Side-chain swaps in a minibinder against a bacterial tRNA-specific adenosine deaminase

This site on the bacterial tRNA-specific adenosine deaminase posed a problem of mixed chemistry. A helix displayed phenylalanines among charged side chains, while the neighboring strands and loops offered hydroxyls, acids and backbone groups. Covering such a surface means burying greasy rings without stranding polar groups that would otherwise bond to water.

The target sequence was: MRVLVQDSNTSKIKNVLCDAADEFFIRKALFLARQSENQEIPIGAVLTKDGTILGEGFNCPVKTIDPTAHAEMLAIREAARNLGNYRLLKTTLYVTLEPCLMCLGAIVHARIQRLVFGAFRPLRAWTKKEGCRILDELWTNHRLSWKGGILSDECSSALKEFFRKRR

The 76-residue binder started as: QSERAKALDEAFADPENQKVVEKAQKELAKRNKKPSEEEAARFYIRLAEFLYRQKRDGGSGLSYDELFERFLREYQ

Co-folded model of the target and the binder:
Amino acid sequence: MRVLVQDSNTSKIKNVLCDAADEFFIRKALFLARQSENQEIPIGAVLTKDGTILGEGFNCPVKTIDPTAHAEMLAIREAARNLGNYRLLKTTLYVTLEPCLMCLGAIVHARIQRLVFGAFRPLRAWTKKEGCRILDELWTNHRLSWKGGILSDECSSALKEFFRKRR
Amino acid sequence: QSERAKALDEAFADPENQKVVEKAQKELAKRNKKPSEEEAARFYIRLAEFLYRQKRDGGSGLSYDELFERFLREYQ
């Protein structure tokens, strides 16, 4: 569930200023996604606090033989180590694709403040269906704000190119 | 694509730019202990664009350290 923006001039100003940061860090995540090996779905993630990257990751479940080795999970684990805390308060996670339910759960458990993603999932998107109810169950003691669609065409193109090549 | 997108893609691809980004993070922290994500992004974007223009214009022969110091003077 997105945090509703207050109807004020301050809220409008904040939204405009965040667009450059969201573009910058999603583009970094997209660069990381392109570092994935040919057999991996090209998804990248960057986790930040106070303008500093605390963790990065790209999708690698095939190479690592680990079904949980998603870009988000690697970025969260690295950020937690670098911060010295498993609670990632006041952080933002940028990822090139709408997180799956596993990663969404991890994001909430890590107390990440903001989720920003590029492409929406074409099927079974939690943002479009019962996913908002799942967030209500998960964040009774934590609120996650989220924003999607940043550089959506570029993020989607990377995924489409991957699947086209593997046909 | 846009010049900004090209500048950022090149900045992320070059290992030497990663060293410059680390220096940029330290410099930004000196100026503002808790920069907003937007402040940090603007700083990094302008650095990437500066470095991109230097390469496009045929290079000046300056090291990345020298280019970074020139950027800081212009950024202020």

All structures and effects on binding here were computed, not measured, and the predictions may be mistaken. Each trial made a swap in the best design so far, the incumbent, and was compared with it.

The first trial, I45S, was strongly disfavored by the calculation. Binder Ile45, in the third helix, had rested against target Phe24, and with serine the complex could not be modelled reliably. A small polar side chain probably left that ring poorly covered.

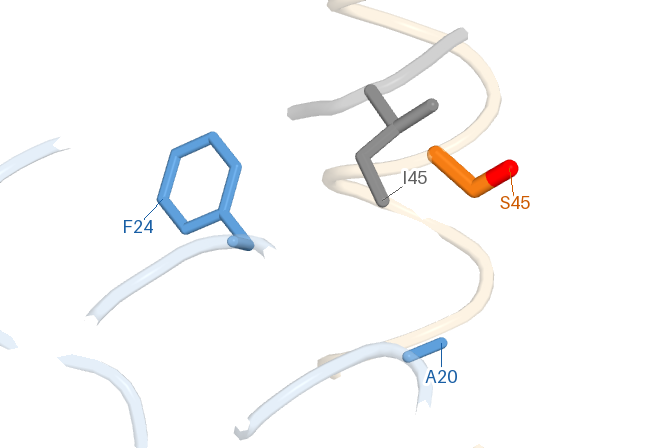
I45S near target Ala20 and Phe24, with the old side chain gray, the new one orange and target residues blue. Here and below, any dashes link polar atoms that lie close in one sampled model; the text follows the consensus of the predictions, so the two can differ.

With L8I, in the binder's first helix, predicted affinity was essentially unchanged. Isoleucine met target Phe24 and Arg27 just as leucine had, although binder Glu38 lost touch with target Ala20. An equally large hydrocarbon apparently served despite its different branching, but offered no gain, so Leu8 stayed.

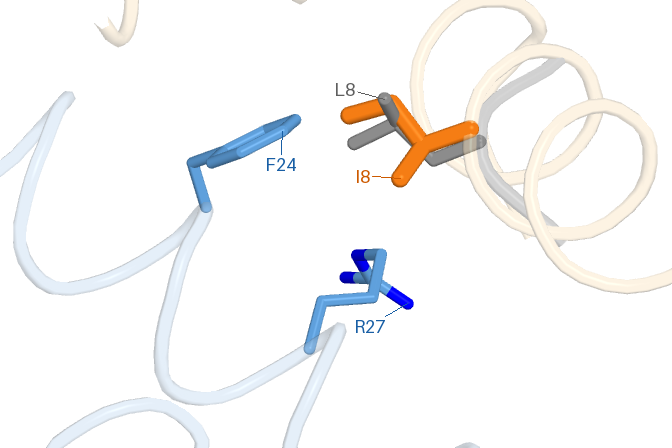
L8I beside target Phe24 and Arg27.

F12G was predicted to bind far worse. Binder Phe12, also in the first helix, had lain among target Phe24, Arg27, Lys28 and Phe31, where a ring can contact both aromatics and the hydrocarbon stems of basic residues. The glycine variant had no dependable bound structure. Glycine removes the whole side chain and tends to loosen helices, and either could have contributed.

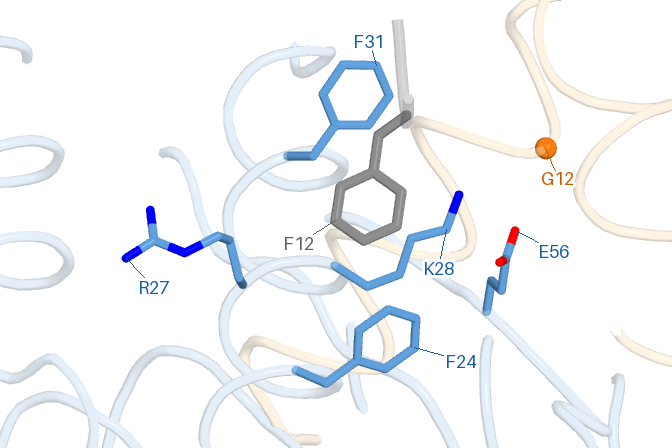
F12G with target Phe24, Arg27, Lys28 and Phe31.

Predicted affinity decreased with P35R. Binder Pro35, in the loop before the third helix, only grazed target Asp50 and Gly51. Arginine did the same, forming no salt bridge with the acid, and binder Lys34 lost its contact with Asp50. Proline's rigidity may have helped hold this loop in place.

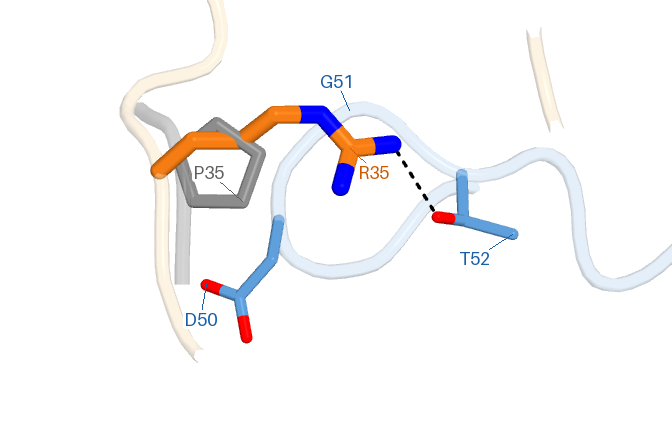
P35R near target Asp50, Gly51 and Thr52.

F12Y gave a much poorer predicted binder. The only addition was a hydroxyl, yet the ring's seat between target Phe24 and Phe31 gave way to an uncertain docking. The spot may have lacked room for the oxygen, or a partner to compensate for its burial.

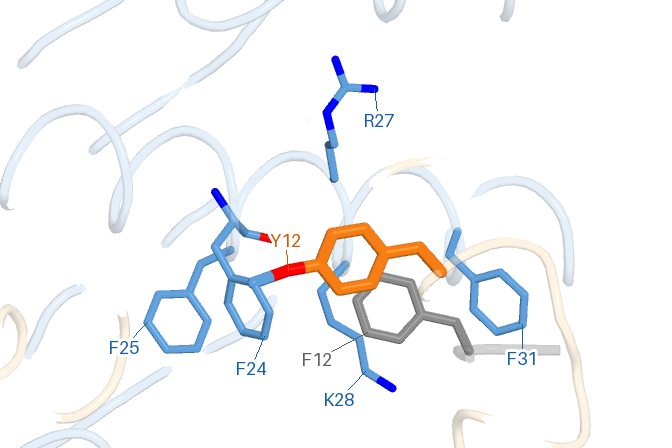
F12Y with target Phe24, Phe25, Arg27, Lys28 and Phe31.

The calculation disfavored E37R, near the start of the binder's third helix. Glu37 had hydrogen-bonded to target Thr48. Arginine instead touched target Ala21 and formed salt bridges with Asp19 and Asp22, but brought its positive charge near target Arg114. Binder Glu38 also lost its contact with target Ala20 and its bond to the Ala21 backbone. The new salt bridges apparently could not repay the repulsion and lost bonds.

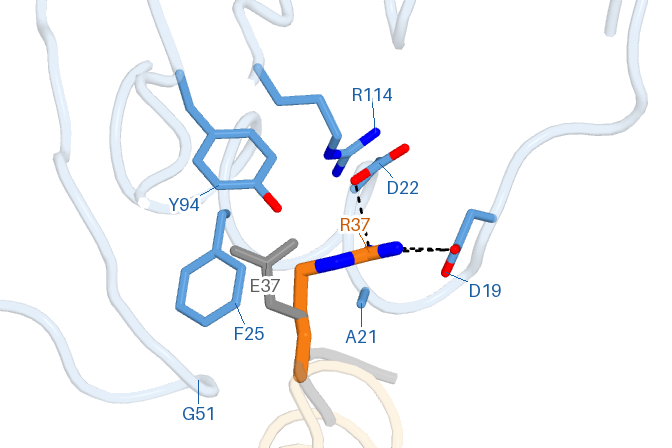
E37R among target Asp19, Ala21, Asp22 and Arg114.

Y44F was predicted to bind worse. Binder Tyr44, in the third helix, had set its ring against target Phe24 and hydrogen-bonded to the backbone of target Gly51. Phenylalanine kept the ring contact but could not make the bond, which suggested that this hydroxyl was useful.

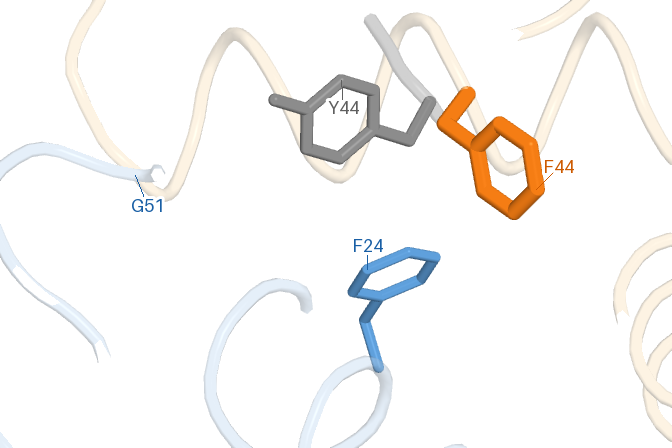
Y44F beside target Phe24 and Gly51.

E38T left the design about as good a predicted binder as before. Binder Glu38 had touched target Ala20 and bonded to the Ala21 backbone, whereas threonine merely brushed this area. Binder Glu37 gained contact with target Gly51, and binder Lys34 lost target Asp50. Either these shifts balanced or the glutamate contributed little, and the starting design remained the incumbent.

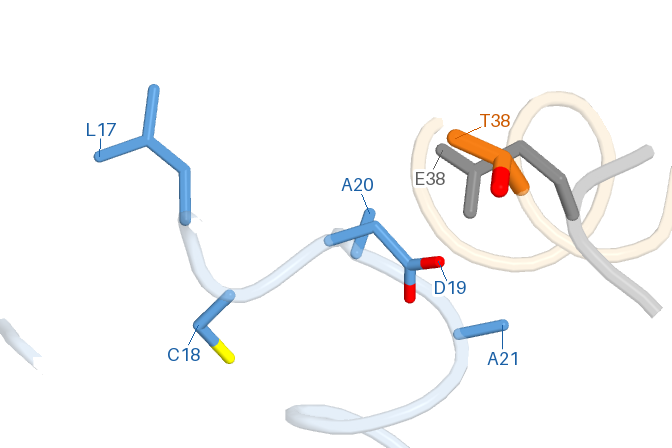
E38T near target Asp19, Ala20 and Ala21.

For I45V, predicted affinity decreased. Valine is one carbon smaller than the isoleucine that had reached target Phe24, and the variant's placement on the target was uncertain. The penalty was milder than with serine, consistent with a need for both hydrophobicity and reach.

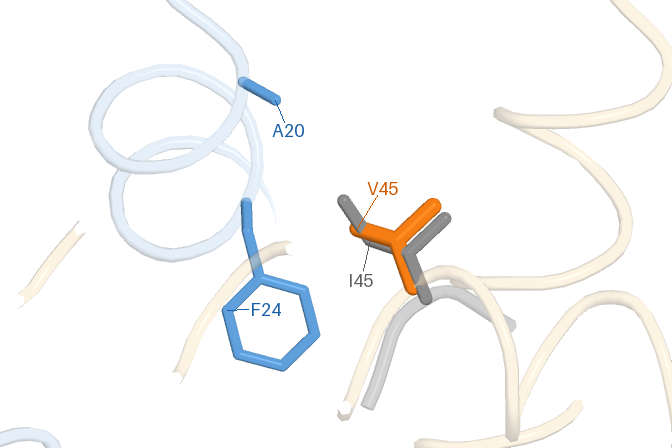
I45V beside target Ala20 and Phe24.

N17F, in the binder's second helix, was strongly favored by the calculation. Neither asparagine nor phenylalanine made a consistent contact with the target, though binder Glu37 gained one with target Phe25. The contacts did not explain so large an effect. The ring may have steadied the binder's own fold, but that was only an inference. This variant became the incumbent.

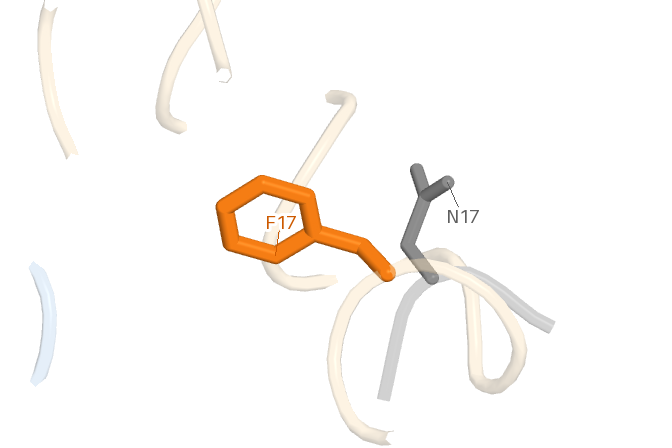
N17F, with no target residue close enough to be drawn.

F12A, made in the new incumbent, was predicted to bind much worse. The ring's contacts with target Phe24, Arg27, Lys28 and Phe31 were replaced by no trustworthy arrangement. Because alanine suits helices well, this pointed to the missing ring, more than backbone flexibility, as the likely trouble with glycine too.

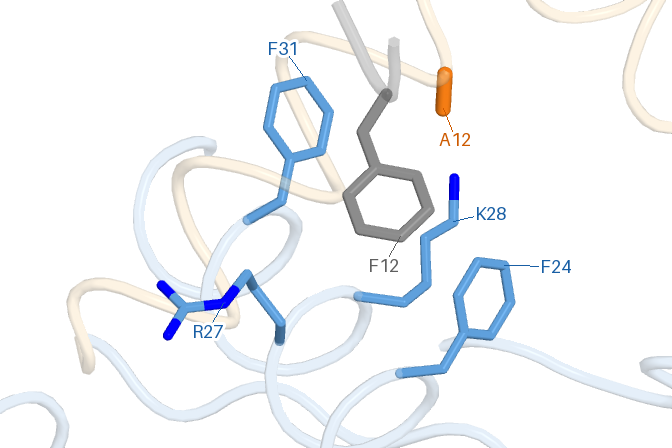
F12A with target Phe24, Arg27, Lys28 and Phe31.

E37Y brought a large decrease in predicted affinity. In the incumbent, binder Glu37 nestled against target Ala21, Phe25 and Gly51 and hydrogen-bonded to Thr48, Tyr94 and the Gly51 backbone. With tyrosine, no binding mode could be assigned with confidence. A bulky neutral ring was probably a poor fit for a niche that had held a carboxylate.

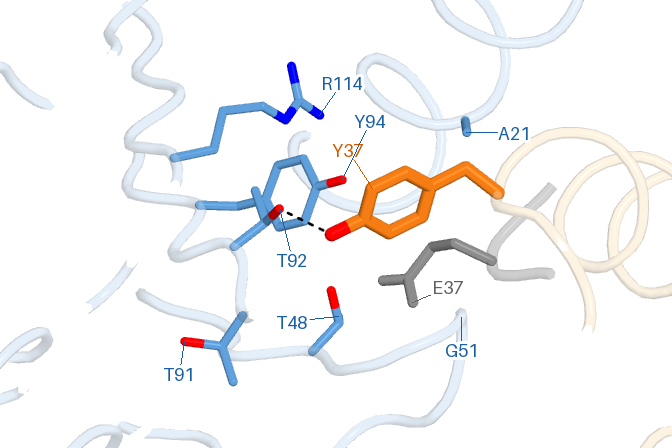
E37Y among target Ala21, Thr48, Gly51, Tyr94 and Arg114.

E37Q was a poorer predicted binder. Glutamine kept the bonds to target Thr48, Tyr94 and the Gly51 backbone, and gave up only the contact with Ala21. With size and bonding so similar, the lost charge was the likeliest cause, since a carboxylate accepts stronger hydrogen bonds than an amide and target Arg114 lay nearby.

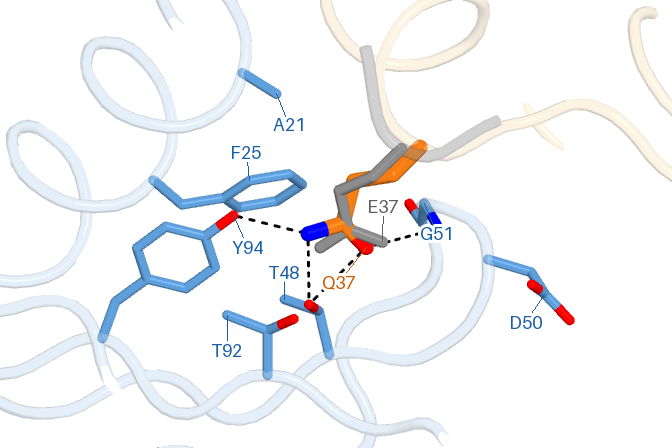
E37Q among target Ala21, Phe25, Thr48, Gly51 and Tyr94.

E37T was disfavored by the calculation. Threonine still touched and bonded to target Gly51, but lost the links to Thr48 and Tyr94. Binder Tyr44 also lost its bond to the Gly51 backbone, and binder Ile45 its contact with target Ala20. A short, neutral side chain seemed unable to anchor this helix as well.

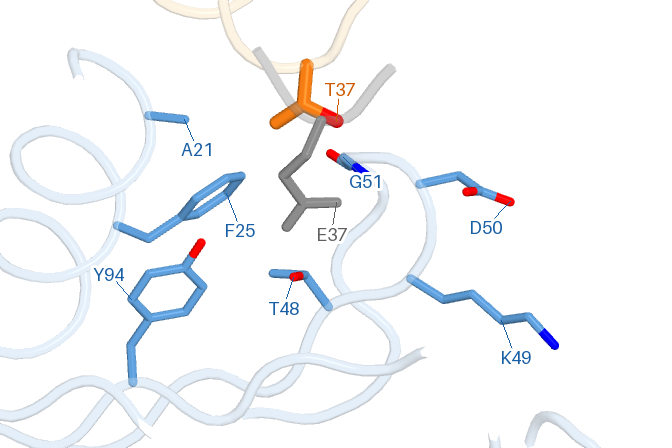
E37T among target Phe25, Thr48, Gly51 and Tyr94.

Predicted affinity decreased sharply with L8T. Binder Leu8 had covered target Phe24 and Arg27, and the threonine variant yielded no reliable complex. Isoleucine, which shares threonine's branching near the backbone, had been tolerated earlier, so smaller size and polarity were the more plausible causes.

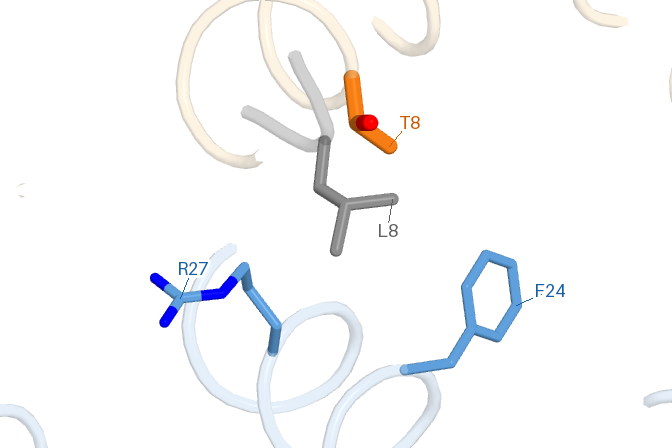
L8T beside target Phe24 and Arg27.

F12K was heavily disfavored by the calculation, and the model could not settle where it bound. Lysine replaced the flat ring between target Phe24 and Phe31 with a flexible cation, which target Arg27 and Lys28 might repel. Together with the glycine, alanine and tyrosine results, this suggested a position selective for a nonpolar ring.

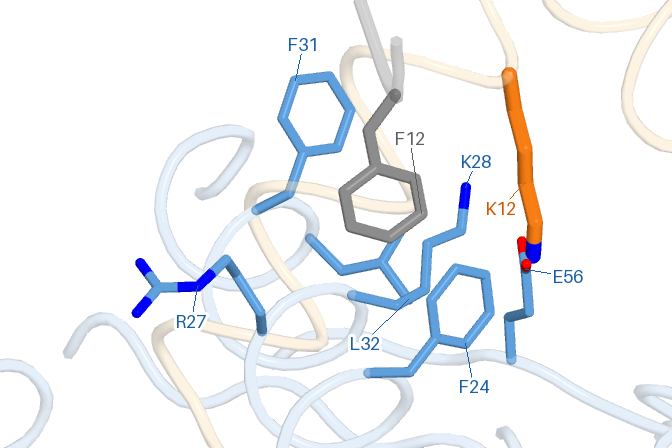
F12K with target Phe24, Arg27, Lys28 and Phe31.

With E37D, predicted affinity increased. Aspartate kept glutamate's charge, its contact with target Phe25 and its bonds to Thr48, Tyr94 and the Gly51 backbone, while giving up the nonpolar contacts with Ala21 and Gly51. Binder Gln25, Pro35 and Ala40 gained contacts with target Thr52, Asp50 and Gly51, respectively, and binder Glu38 stopped leaning on target Asp19. The shorter acid may have drawn the binder closer to that loop. This swap joined N17F in the incumbent.

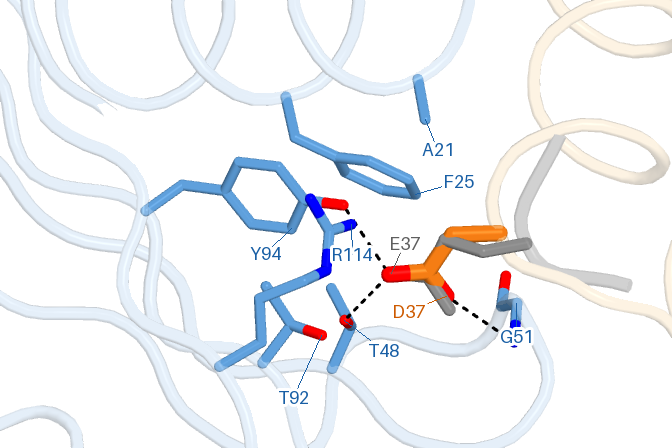
E37D among target Phe25, Thr48, Gly51, Tyr94 and Arg114.

R42L, in the binder's third helix, was predicted to bind far worse. Arg42 had only skimmed target Ala20, and leucine made no lasting contact. Binder Glu38 shifted from the like charge of target Asp19 toward Cys18 and Ala21, while binder Arg4 lost its salt bridge with target Glu23 and binder Gln25 lost target Thr52. Local contacts did not account for the drop, though the distant changes suggested that the arginine had helped position the binder.

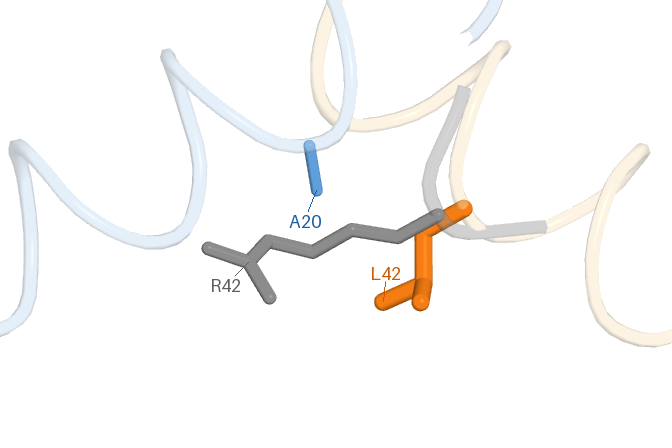
R42L near target Ala20.

The best design overall carried N17F/E37D and was a far better predicted binder than the start, with a confidently modelled interface.

Its sequence was: QSERAKALDEAFADPEFQKVVEKAQKELAKRNKKPSDEEAARFYIRLAEFLYRQKRDGGSGLSYDELFERFLREYQ

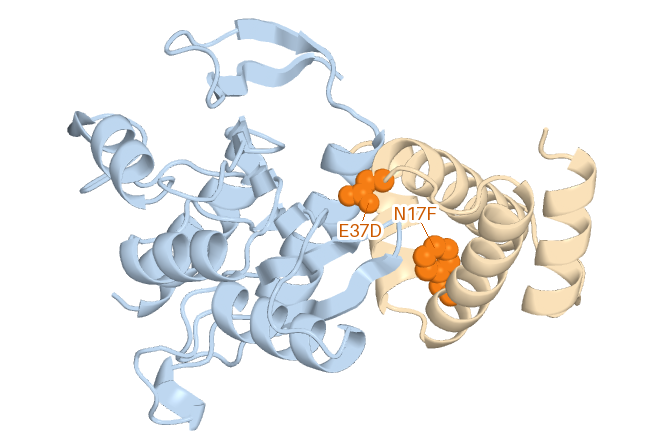
The final complex, with the target pale blue, the binder pale orange and the side chains changed from the start shown as orange spheres.

The predictions favored a close hydrophobic cover over target Phe24 and Phe31. That meant phenylalanine at binder position 12, leucine or isoleucine at 8, isoleucine at 45, and tyrosine at 44, whose hydroxyl also reached the target's Gly51 backbone. Smaller or more polar replacements at 8, 12 and 45 were disfavored. Binder Arg4 and Asp9 flanked this patch with salt bridges to target Glu23 and Arg34, although neither was tested directly.

At target Thr48, Tyr94 and Gly51, the predictions favored an acid from binder position 37, with aspartate ahead of glutamate and the neutral or positive alternatives behind both. Position 38 was more forgiving, at least of threonine. They also favored phenylalanine at 17 and keeping Pro35 and Arg42, so scant target contact did not make a position free to change. The main things to avoid were thinning the hydrophobic cover, removing the Tyr44 hydroxyl, and trading the acid at 37 for bulk, neutrality or positive charge.